Nanobody design against CutA

The target, the periplasmic divalent cation tolerance protein CutA: MSFIAVYVTHPSNEEAKKICDILLNKKLIACYNLFPVENAYWWNGNIENSSETVSILKTAKWNWGKLKNEIKVIHSYKIPCIMKIEVEANEEYESWINETII

The starting nanobody: QVQLVESGGGLVQAGGSLRLSCAASGRTDSINIMGWFRQAQGKEREFVATIYLILGTTYYTNSVKGRFTISRDDATNTVYLQMNSLKPEDTAIYYCAAGEKVPRPRYSNPKFYAYWGQGTQVTVSS

Here is the predicted structure of the unmutated complex.
């Protein structure tokens, strides 16, 4: 049974980790990965550059709505990037993800 | 309508410590971040530190990391700046600032802070 990876950007590693730990403790996600990124984006007609931290959150497909809403509440951005990616993985890992968040 | 009142400034010898306080009042339920900026005479206002109130995450300008600590008391809507190992270059007017949630904040940019205090003078003598 496939699962979803949810890509979220954060202003810092500390903020990302706090959010991810909250989500993990609530069993909204089975696990997460963090990595730093460089980014560019349009802001007020200009291209801005900065650094952010990305979290990859892994959870069941049925948890998308609840997870998205929880992130929106605690995230410091008014309009955070929260992307859902449907994932196929090795069967043992898919089973583990789906069983962990029951 | 948010009012910010700073206190705790003063004169201190280099190497000493001061603790600044900023009490927020009014419609404080809309505030997302609170922090400190400073302005030395003849210079532009610069970012010092900020705290994201929901998670308690903190951000500092490089020159104060390890010396300054921002913290908060949720019960009193008060933010503190503990300033240790003070240097003469820390001499400035320190302003408390607060901002509402915006699409993509840049914590070091004063444009993301809608509310400002009157400032408190910090003077560090050698």

The target site spanned a helix carrying Glu14, Glu15, Lys18 and Ile19, a helix end and loop from Lys72 to Lys78, a loop with Pro11 and Ser12, and strands bearing Tyr41, Trp43 and Glu52. The nanobody met it with CDR2 (around positions 52 to 59) and CDR3 (around 101 to 112), numbered sequentially along the chain. All structures and binding effects here were computed, not measured.

Round 1. When isoleucine 54 to phenylalanine and arginine 104 to glycine were applied, predicted binding strengthened. In CDR2, Ile54 had only grazed target Val73 and Ile74, whereas the larger ring settled against Ile74. In CDR3, Gly104 gave up arginine's salt bridge to target Glu52 and its packing on Tyr41 and Tyr77. Better hydrophobic contact or a freer backbone may have outweighed that loss. The variant became the working design.

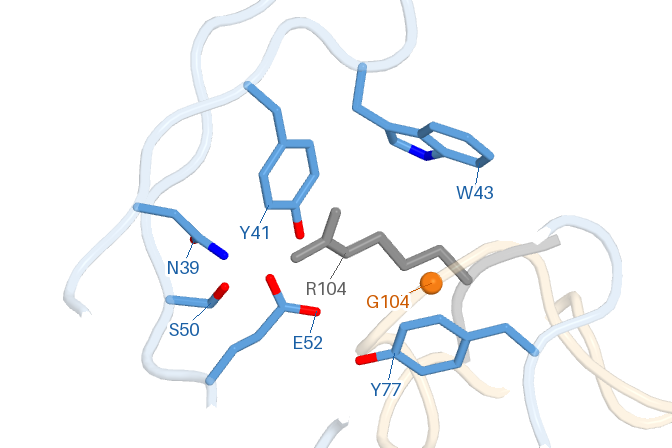
Arginine 104 to glycine near target Tyr41, Glu52 and Tyr77, with the old side chain gray, the new one orange and target residues blue. These views use one predicted model apiece and draw its polar contacts as dashes; the description keeps to bonds found in a majority of the models.

Round 2. Next came tyrosine 52 to isoleucine and leucine 55 to valine, which were predicted to worsen binding. Tyr52 had packed on target Glu15, His75 and Ser76 and hydrogen bonded to the backbone of Ile74 and His75; isoleucine, with no hydroxyl, barely reached the surface. Val55 kept its backbone hydrogen bond to target Lys18 but fell short of Ile19. Both mutations were dropped.

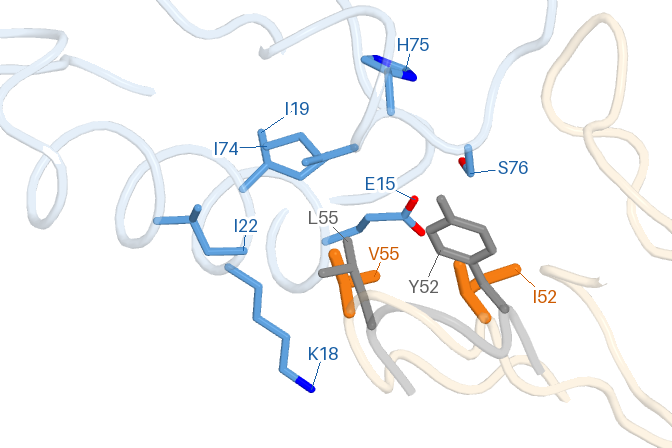
Tyrosine 52 to isoleucine and leucine 55 to valine, with target Glu15, Lys18, Ile19 and Ser76.

Round 3. The complex carrying tyrosine 52 to asparagine and tyrosine 107 to arginine was predicted to be less tight than that of the working design. Asn52 was polar but apparently too short to inherit tyrosine's hydrogen bonds to the target backbone. Arg107 still lay against target Pro11 but lacked Tyr107's hydrogen bond to Ser76. Neither was kept.

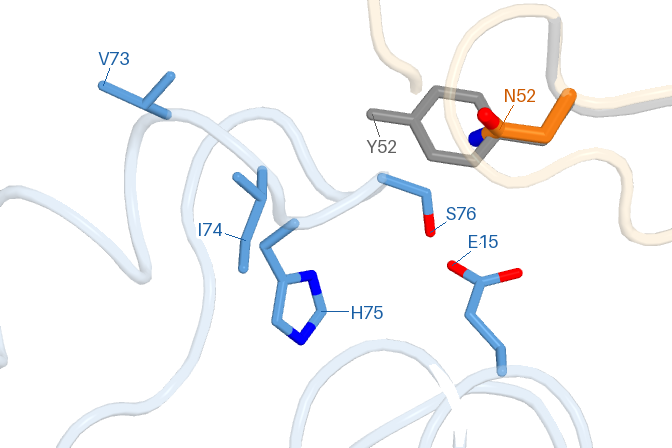
Tyrosine 52 to asparagine beside target Glu15, Ile74, His75 and Ser76.

Round 4. With tyrosine 52 to histidine and proline 105 to glycine, the modelled grip was far worse, and no reliable pose emerged. Pro105 had nestled against target Tyr41, Glu52 and Tyr77. Glycine removed that ring and, following Gly104, may have left CDR3 too flexible, although histidine's shorter reach could also have contributed. The working design stood.

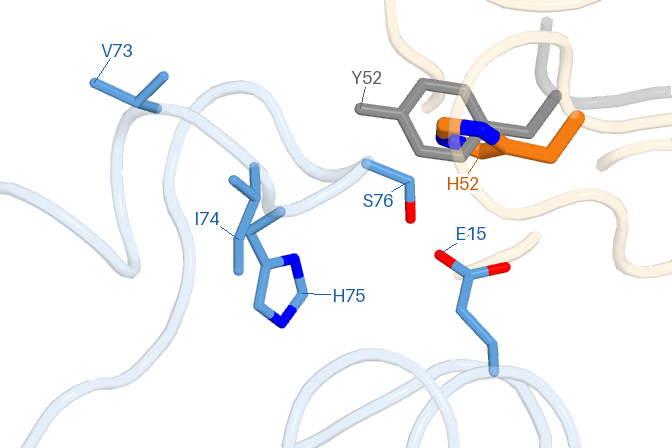
Tyrosine 52 to histidine beside target Glu15, Ile74 and His75.

Round 5. According to the prediction, the variant with leucine 55 to asparagine and phenylalanine 112 to leucine bound far worse than the working design. It could not be placed with confidence and was discarded. Leu55 had covered target Glu15 and Ile19, a partly greasy patch that an amide would probably suit poorly, and Phe112 had rested its ring on target Trp43.

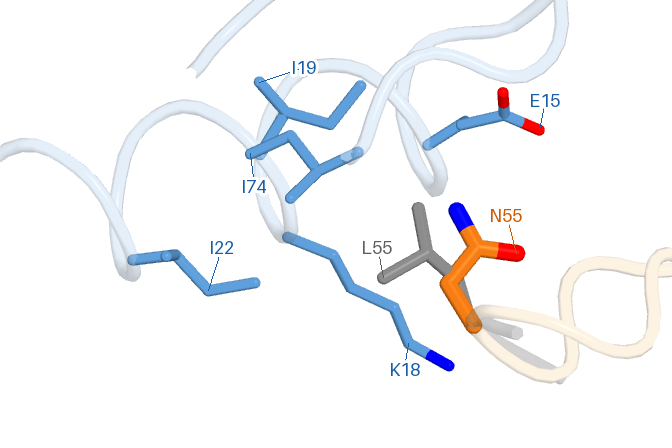
Leucine 55 to asparagine, overlaid on the earlier design's pose, with target Glu15, Lys18 and Ile19.

Round 6. When valine 102 to aspartate and arginine 106 to tyrosine were applied, predicted binding weakened sharply and the pose became uncertain. Val102 had hydrogen bonded backbone to backbone with target Lys78, while Arg106 had packed on Trp43 and formed a salt bridge with Glu48. The pair, which was not kept, removed that bridge and made CDR3 more negative, plausibly a poor match for a site rich in glutamates.

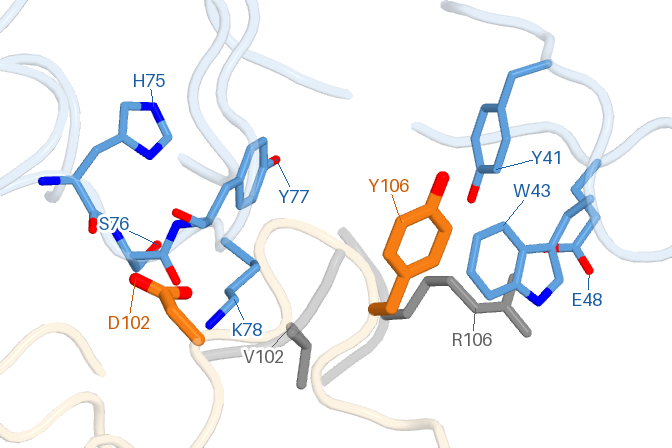
Valine 102 to aspartate and arginine 106 to tyrosine, overlaid on the earlier design's pose, with target Trp43, Glu48 and Lys78.

Round 7. The next pair was tyrosine 59 to serine and proline 105 to aspartate, which greatly worsened predicted binding and left no dependable pose. Tyr59 had packed on target Pro11 and Ser12 and hydrogen bonded to Ser12 and Glu15, a span serine was unlikely to cover. Aspartate would have put a negative charge where proline had touched target Glu52. Both were rejected.

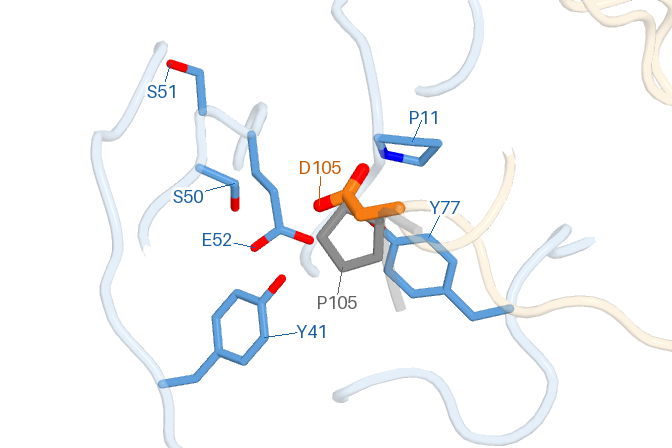
Proline 105 to aspartate, overlaid on the earlier design's pose, with target Tyr41, Glu52 and Tyr77.

Round 8. The complex carrying tyrosine 52 to valine and threonine 57 to valine was predicted to be far tighter than that of the working design. Val52 surrendered tyrosine's hydrogen bonds and only brushed target Glu15 and Ser76. Val57 lost threonine's hydrogen bond to Glu15 but still packed on Glu14, Glu15 and Lys18, whose carbon stems can suit a nonpolar neighbor.

The new contacts appeared in CDR3: Val102 gained a backbone hydrogen bond to target Ser76 and packing on Tyr77, and Pro105 reached Pro11. The nanobody may have seated better, but Ile52 had made similar contacts in a weaker variant, so neither valine could be credited alone. This became the working design.

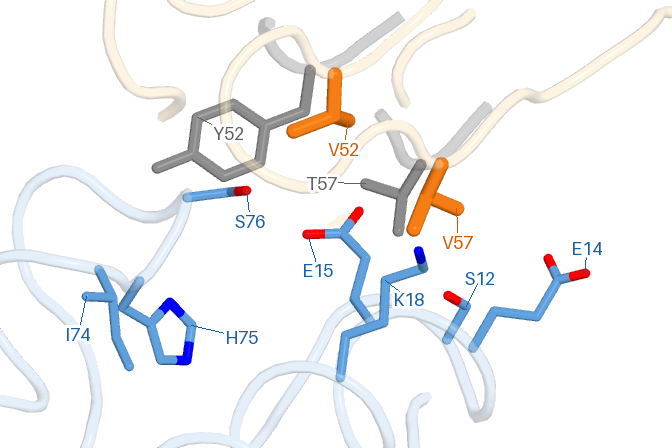
Tyrosine 52 to valine and threonine 57 to valine, with target Glu14, Glu15, Lys18 and Ser76.

Round 9. With lysine 111 to phenylalanine and phenylalanine 112 to glycine, the modelled grip was worse. Neither position held a lasting contact with the target in the working design or the variant, so direct contacts did not explain the result. Binder Pro105 slipped off target Pro11, perhaps because the shape of CDR3 changed. The pair was dropped.

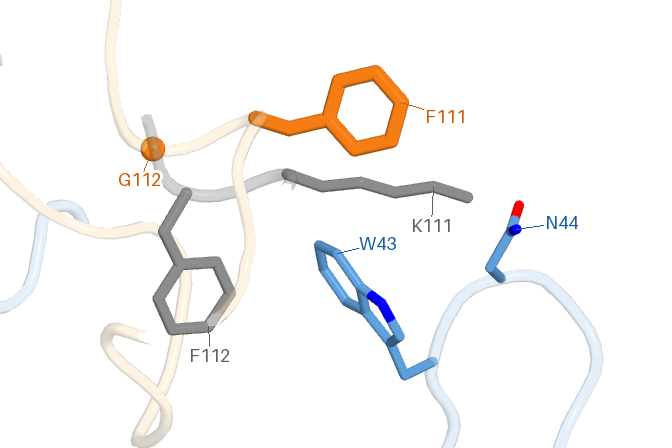
Lysine 111 to phenylalanine and phenylalanine 112 to glycine, with target Trp43 and Asn44.

Round 10. According to the prediction, the variant with valine 52 to arginine and valine 102 to tyrosine bound far worse. Arg52 gained a salt bridge to target Glu15 and a hydrogen bond to Ser76. However, Tyr102 lost the backbone bond to Ser76 and the packing on Tyr77, and binder Tyr107 let go of Pro11 and Glu15. The bulkier residues may have displaced CDR3, and both valines stayed.

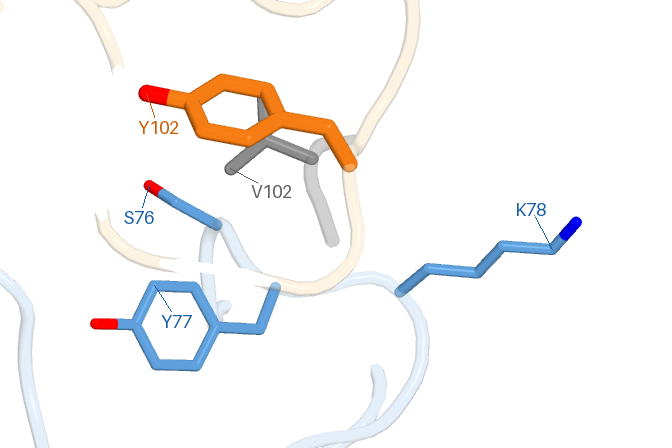
Valine 102 to tyrosine beside target Ser76, Tyr77 and Lys78.

Round 11. When leucine 55 to lysine and glycine 104 to alanine were applied, predicted binding fell steeply, with no trustworthy pose. Lysine would have brought a positive charge to leucine's seat beside target Lys18 and hydrophobic Ile19. Gly104 had scarcely touched target Tyr77, so any cost of alanine may have lain in loop shape. Neither was adopted.

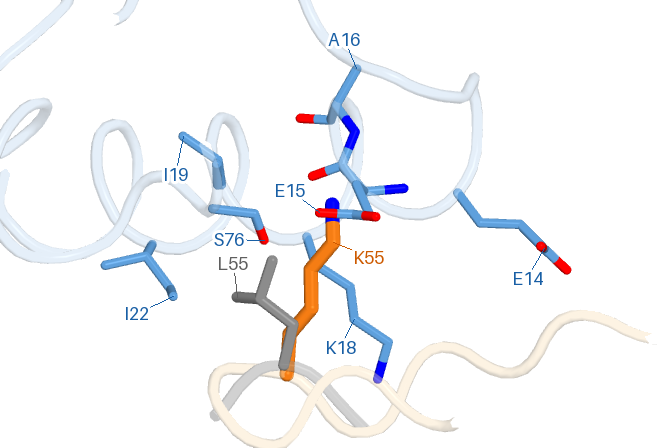
Leucine 55 to lysine, overlaid on the earlier design's pose, with target Glu15, Lys18 and Ile19.

Round 12. Then came valine 57 to isoleucine and proline 103 to glutamate, which were predicted to weaken binding. Ile57, though larger, kept target Glu14 and Glu15 but lost Lys18. Pro103 had packed on target Trp43, as proline rings often do on aromatics, whereas glutamate only skimmed it. Binder Pro105 also left target Tyr77. The working design was unchanged.

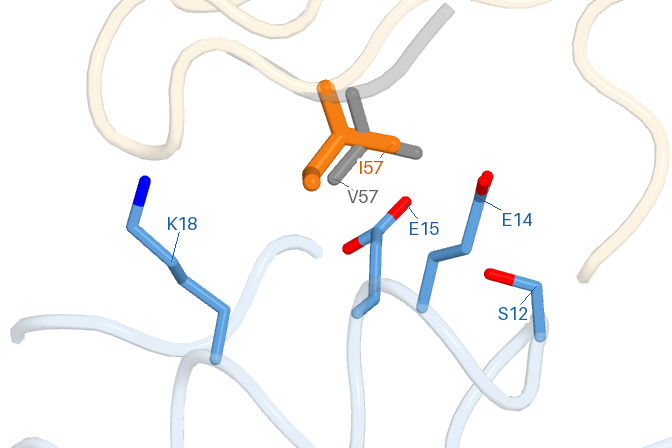
Valine 57 to isoleucine beside target Glu14, Glu15 and Lys18.

Round 13. The complex carrying glycine 104 to phenylalanine and proline 105 to alanine was predicted to be far less tight. Phe104 found packing on target Tyr41, but Ala105 kept only a glancing touch on Tyr77, where proline had also met Pro11, Tyr41 and Glu52. Binder Val102 lost its backbone bond to target Ser76, suggesting a distorted loop. Both mutations were set aside.

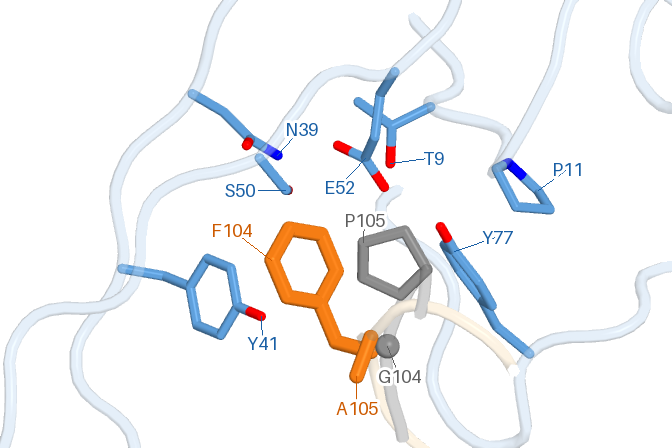
Glycine 104 to phenylalanine and proline 105 to alanine, with target Pro11, Tyr41, Glu52 and Tyr77.

Round 14. With proline 105 to tryptophan and lysine 111 to glutamine, the modelled grip was far worse. Despite its size, Trp105 merely grazed target Tyr41, Ser50 and Tyr77, and binder Val102 came off Tyr77. Position 111 stayed clear of the target, making the loss of proline's compact, rigid ring the likelier cause. The variant was not kept.

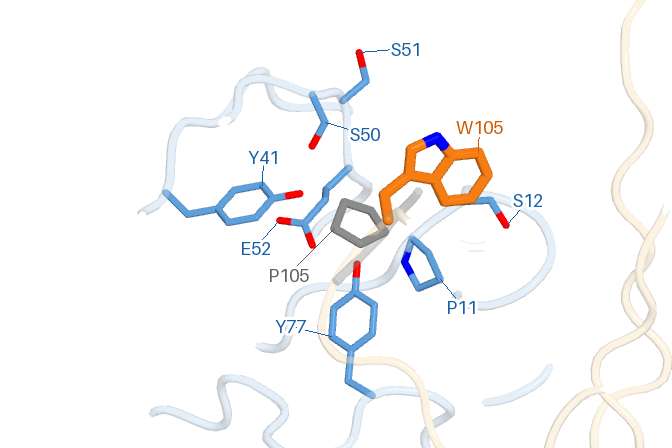
Proline 105 to tryptophan among target Pro11, Tyr41, Ser50 and Tyr77.

Round 15. According to the prediction, the variant with phenylalanine 54 to alanine and leucine 55 to isoleucine bound far worse. Alanine hardly reached target Ile74, which the ring had covered. Ile55 still packed on target Glu15, Lys18 and Ile19 but lost the backbone hydrogen bond to Lys18. Either loss could have loosened CDR2, and both original residues remained.

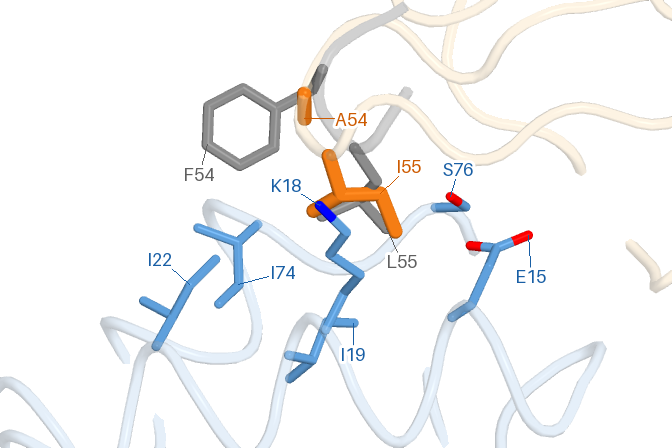
Phenylalanine 54 to alanine and leucine 55 to isoleucine, with target Lys18, Ile19 and Ile74.

Round 16. When valine 52 to phenylalanine and tyrosine 107 to glutamate were applied, predicted binding weakened greatly and no convincing pose was found. Tyr107 had packed on target Pro11 and Glu15 and hydrogen bonded to Glu15, which a glutamate would be expected to repel. Phe52 restored bulk where valine had made only light contact. Neither was carried forward.

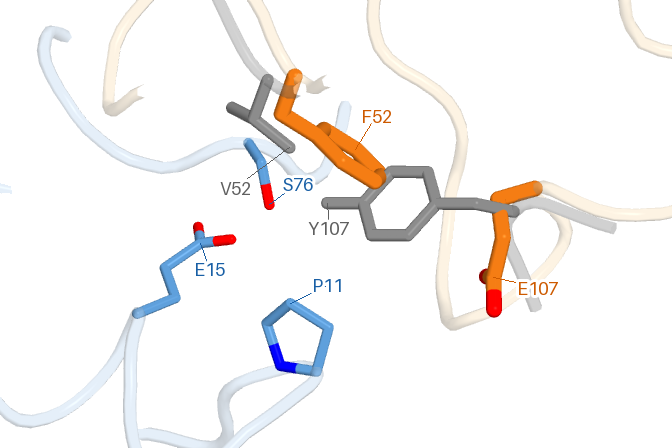
Valine 52 to phenylalanine and tyrosine 107 to glutamate, with target Pro11, Glu15 and Ser76.

Round 17. The next mutations were proline 103 to glutamate and proline 105 to arginine, which made predicted binding far worse. Glu103 left target Trp43 for Lys78 and Ile79. Arg105 hydrogen bonded to the backbone of target Pro11 but abandoned Tyr41 and Glu52. Binder Val102 and Tyr107 also lost packing, consistent with the prolines having held CDR3 in shape. Both prolines stayed.

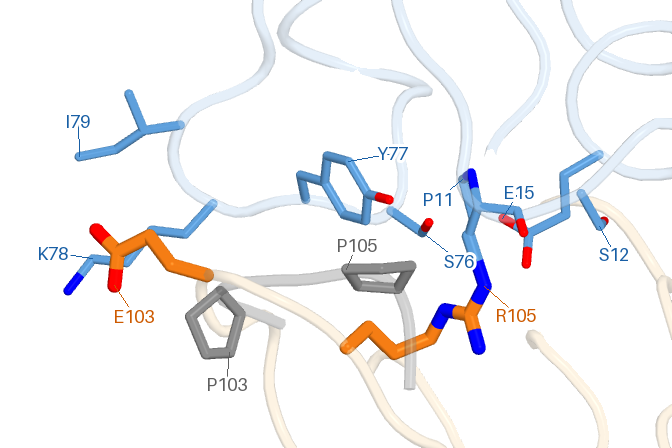
Proline 103 to glutamate and proline 105 to arginine, with target Pro11, Tyr77, Lys78 and Ile79.

Round 18. The complex carrying valine 52 to tyrosine and phenylalanine 54 to isoleucine, both returns to starting residues, was predicted to be far less tight. Tyr52 regained its hydrogen bonds to the backbone of target Ile74 and His75, and Ile54 packed on Ile74. Yet binder Val102, Pro105 and Tyr107 lost packing on target Tyr77, Pro11 and Glu15, respectively. Local gains seemed to come at the expense of CDR3, and the pair was rejected.

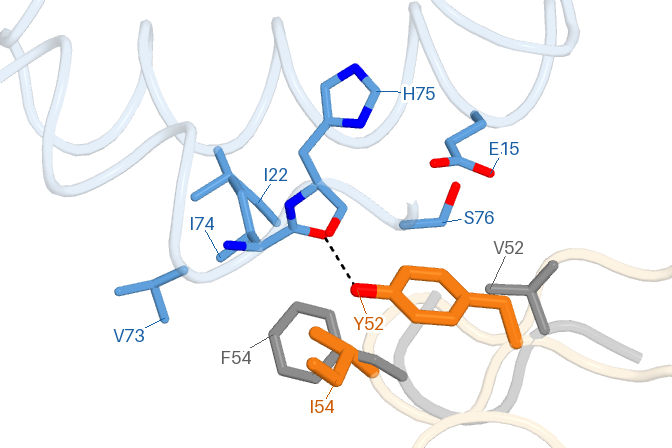
Valine 52 to tyrosine and phenylalanine 54 to isoleucine, with target Ile74, His75 and Ser76.

Round 19. With valine 57 to phenylalanine and tyrosine 59 to glutamine, the modelled grip was far worse and the pose unreliable. Phenylalanine may have been too large for valine's place against target Glu14, Glu15 and Lys18. Glutamine removed the ring and hydroxyl with which Tyr59 had engaged target Ser12 and Glu15. Neither was kept.

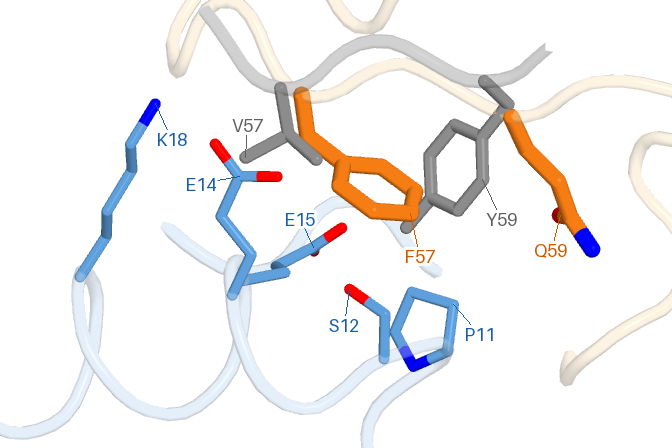
Valine 57 to phenylalanine and tyrosine 59 to glutamine, with target Ser12, Glu14, Glu15 and Lys18.

The best design was that of round 8, carrying Val52, Phe54, Val57 and Gly104. It was predicted to bind far better than the starting nanobody, with a confidently modelled interface.

Final sequence: QVQLVESGGGLVQAGGSLRLSCAASGRTDSINIMGWFRQAQGKEREFVATIVLFLGVTYYTNSVKGRFTISRDDATNTVYLQMNSLKPEDTAIYYCAAGEKVPGPRYSNPKFYAYWGQGTQVTVSS

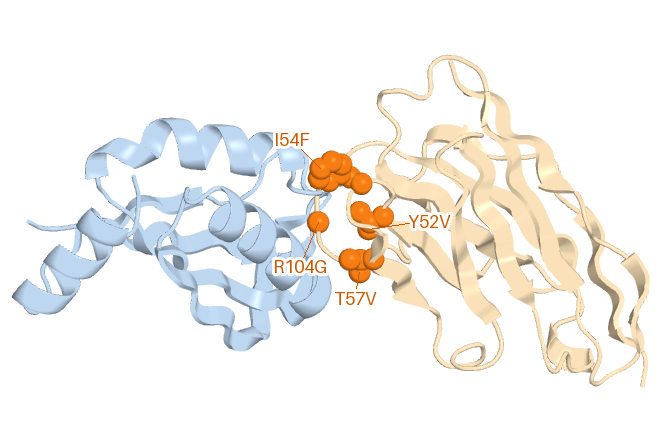
The final complex, with the target pale blue, the nanobody pale orange and side chains that differ from the start as orange spheres.

Because mutations came in pairs, the preferences at single positions remained inferences. In CDR2, the predictions favored hydrophobic residues of fitting size: Phe54 on target Ile74, Leu55 against Lys18 and Ile19, Val57 along the helix, and a small Val52 that made little contact itself. Binder Tyr59 and Tyr107 each supplied a ring for packing and a hydrogen bond to target Glu15.

In CDR3, they favored Val102 pairing its backbone with target Ser76 and Lys78, Pro103 on Trp43, glycine at 104, and Pro105 among Pro11, Tyr41, Glu52 and Tyr77. Binder Lys101, never varied, hydrogen bonded to the target backbone at Lys72, Val73 and His75, while Arg106 ended up against Asn49 and Ser50.

The predictions disfavored replacing either proline, adding acidic residues to CDR3, putting polar side chains at 55, and enlarging positions 52, 57 or 102. A new salt bridge or hydrogen bond did not rescue predicted binding when CDR3 lost its packing.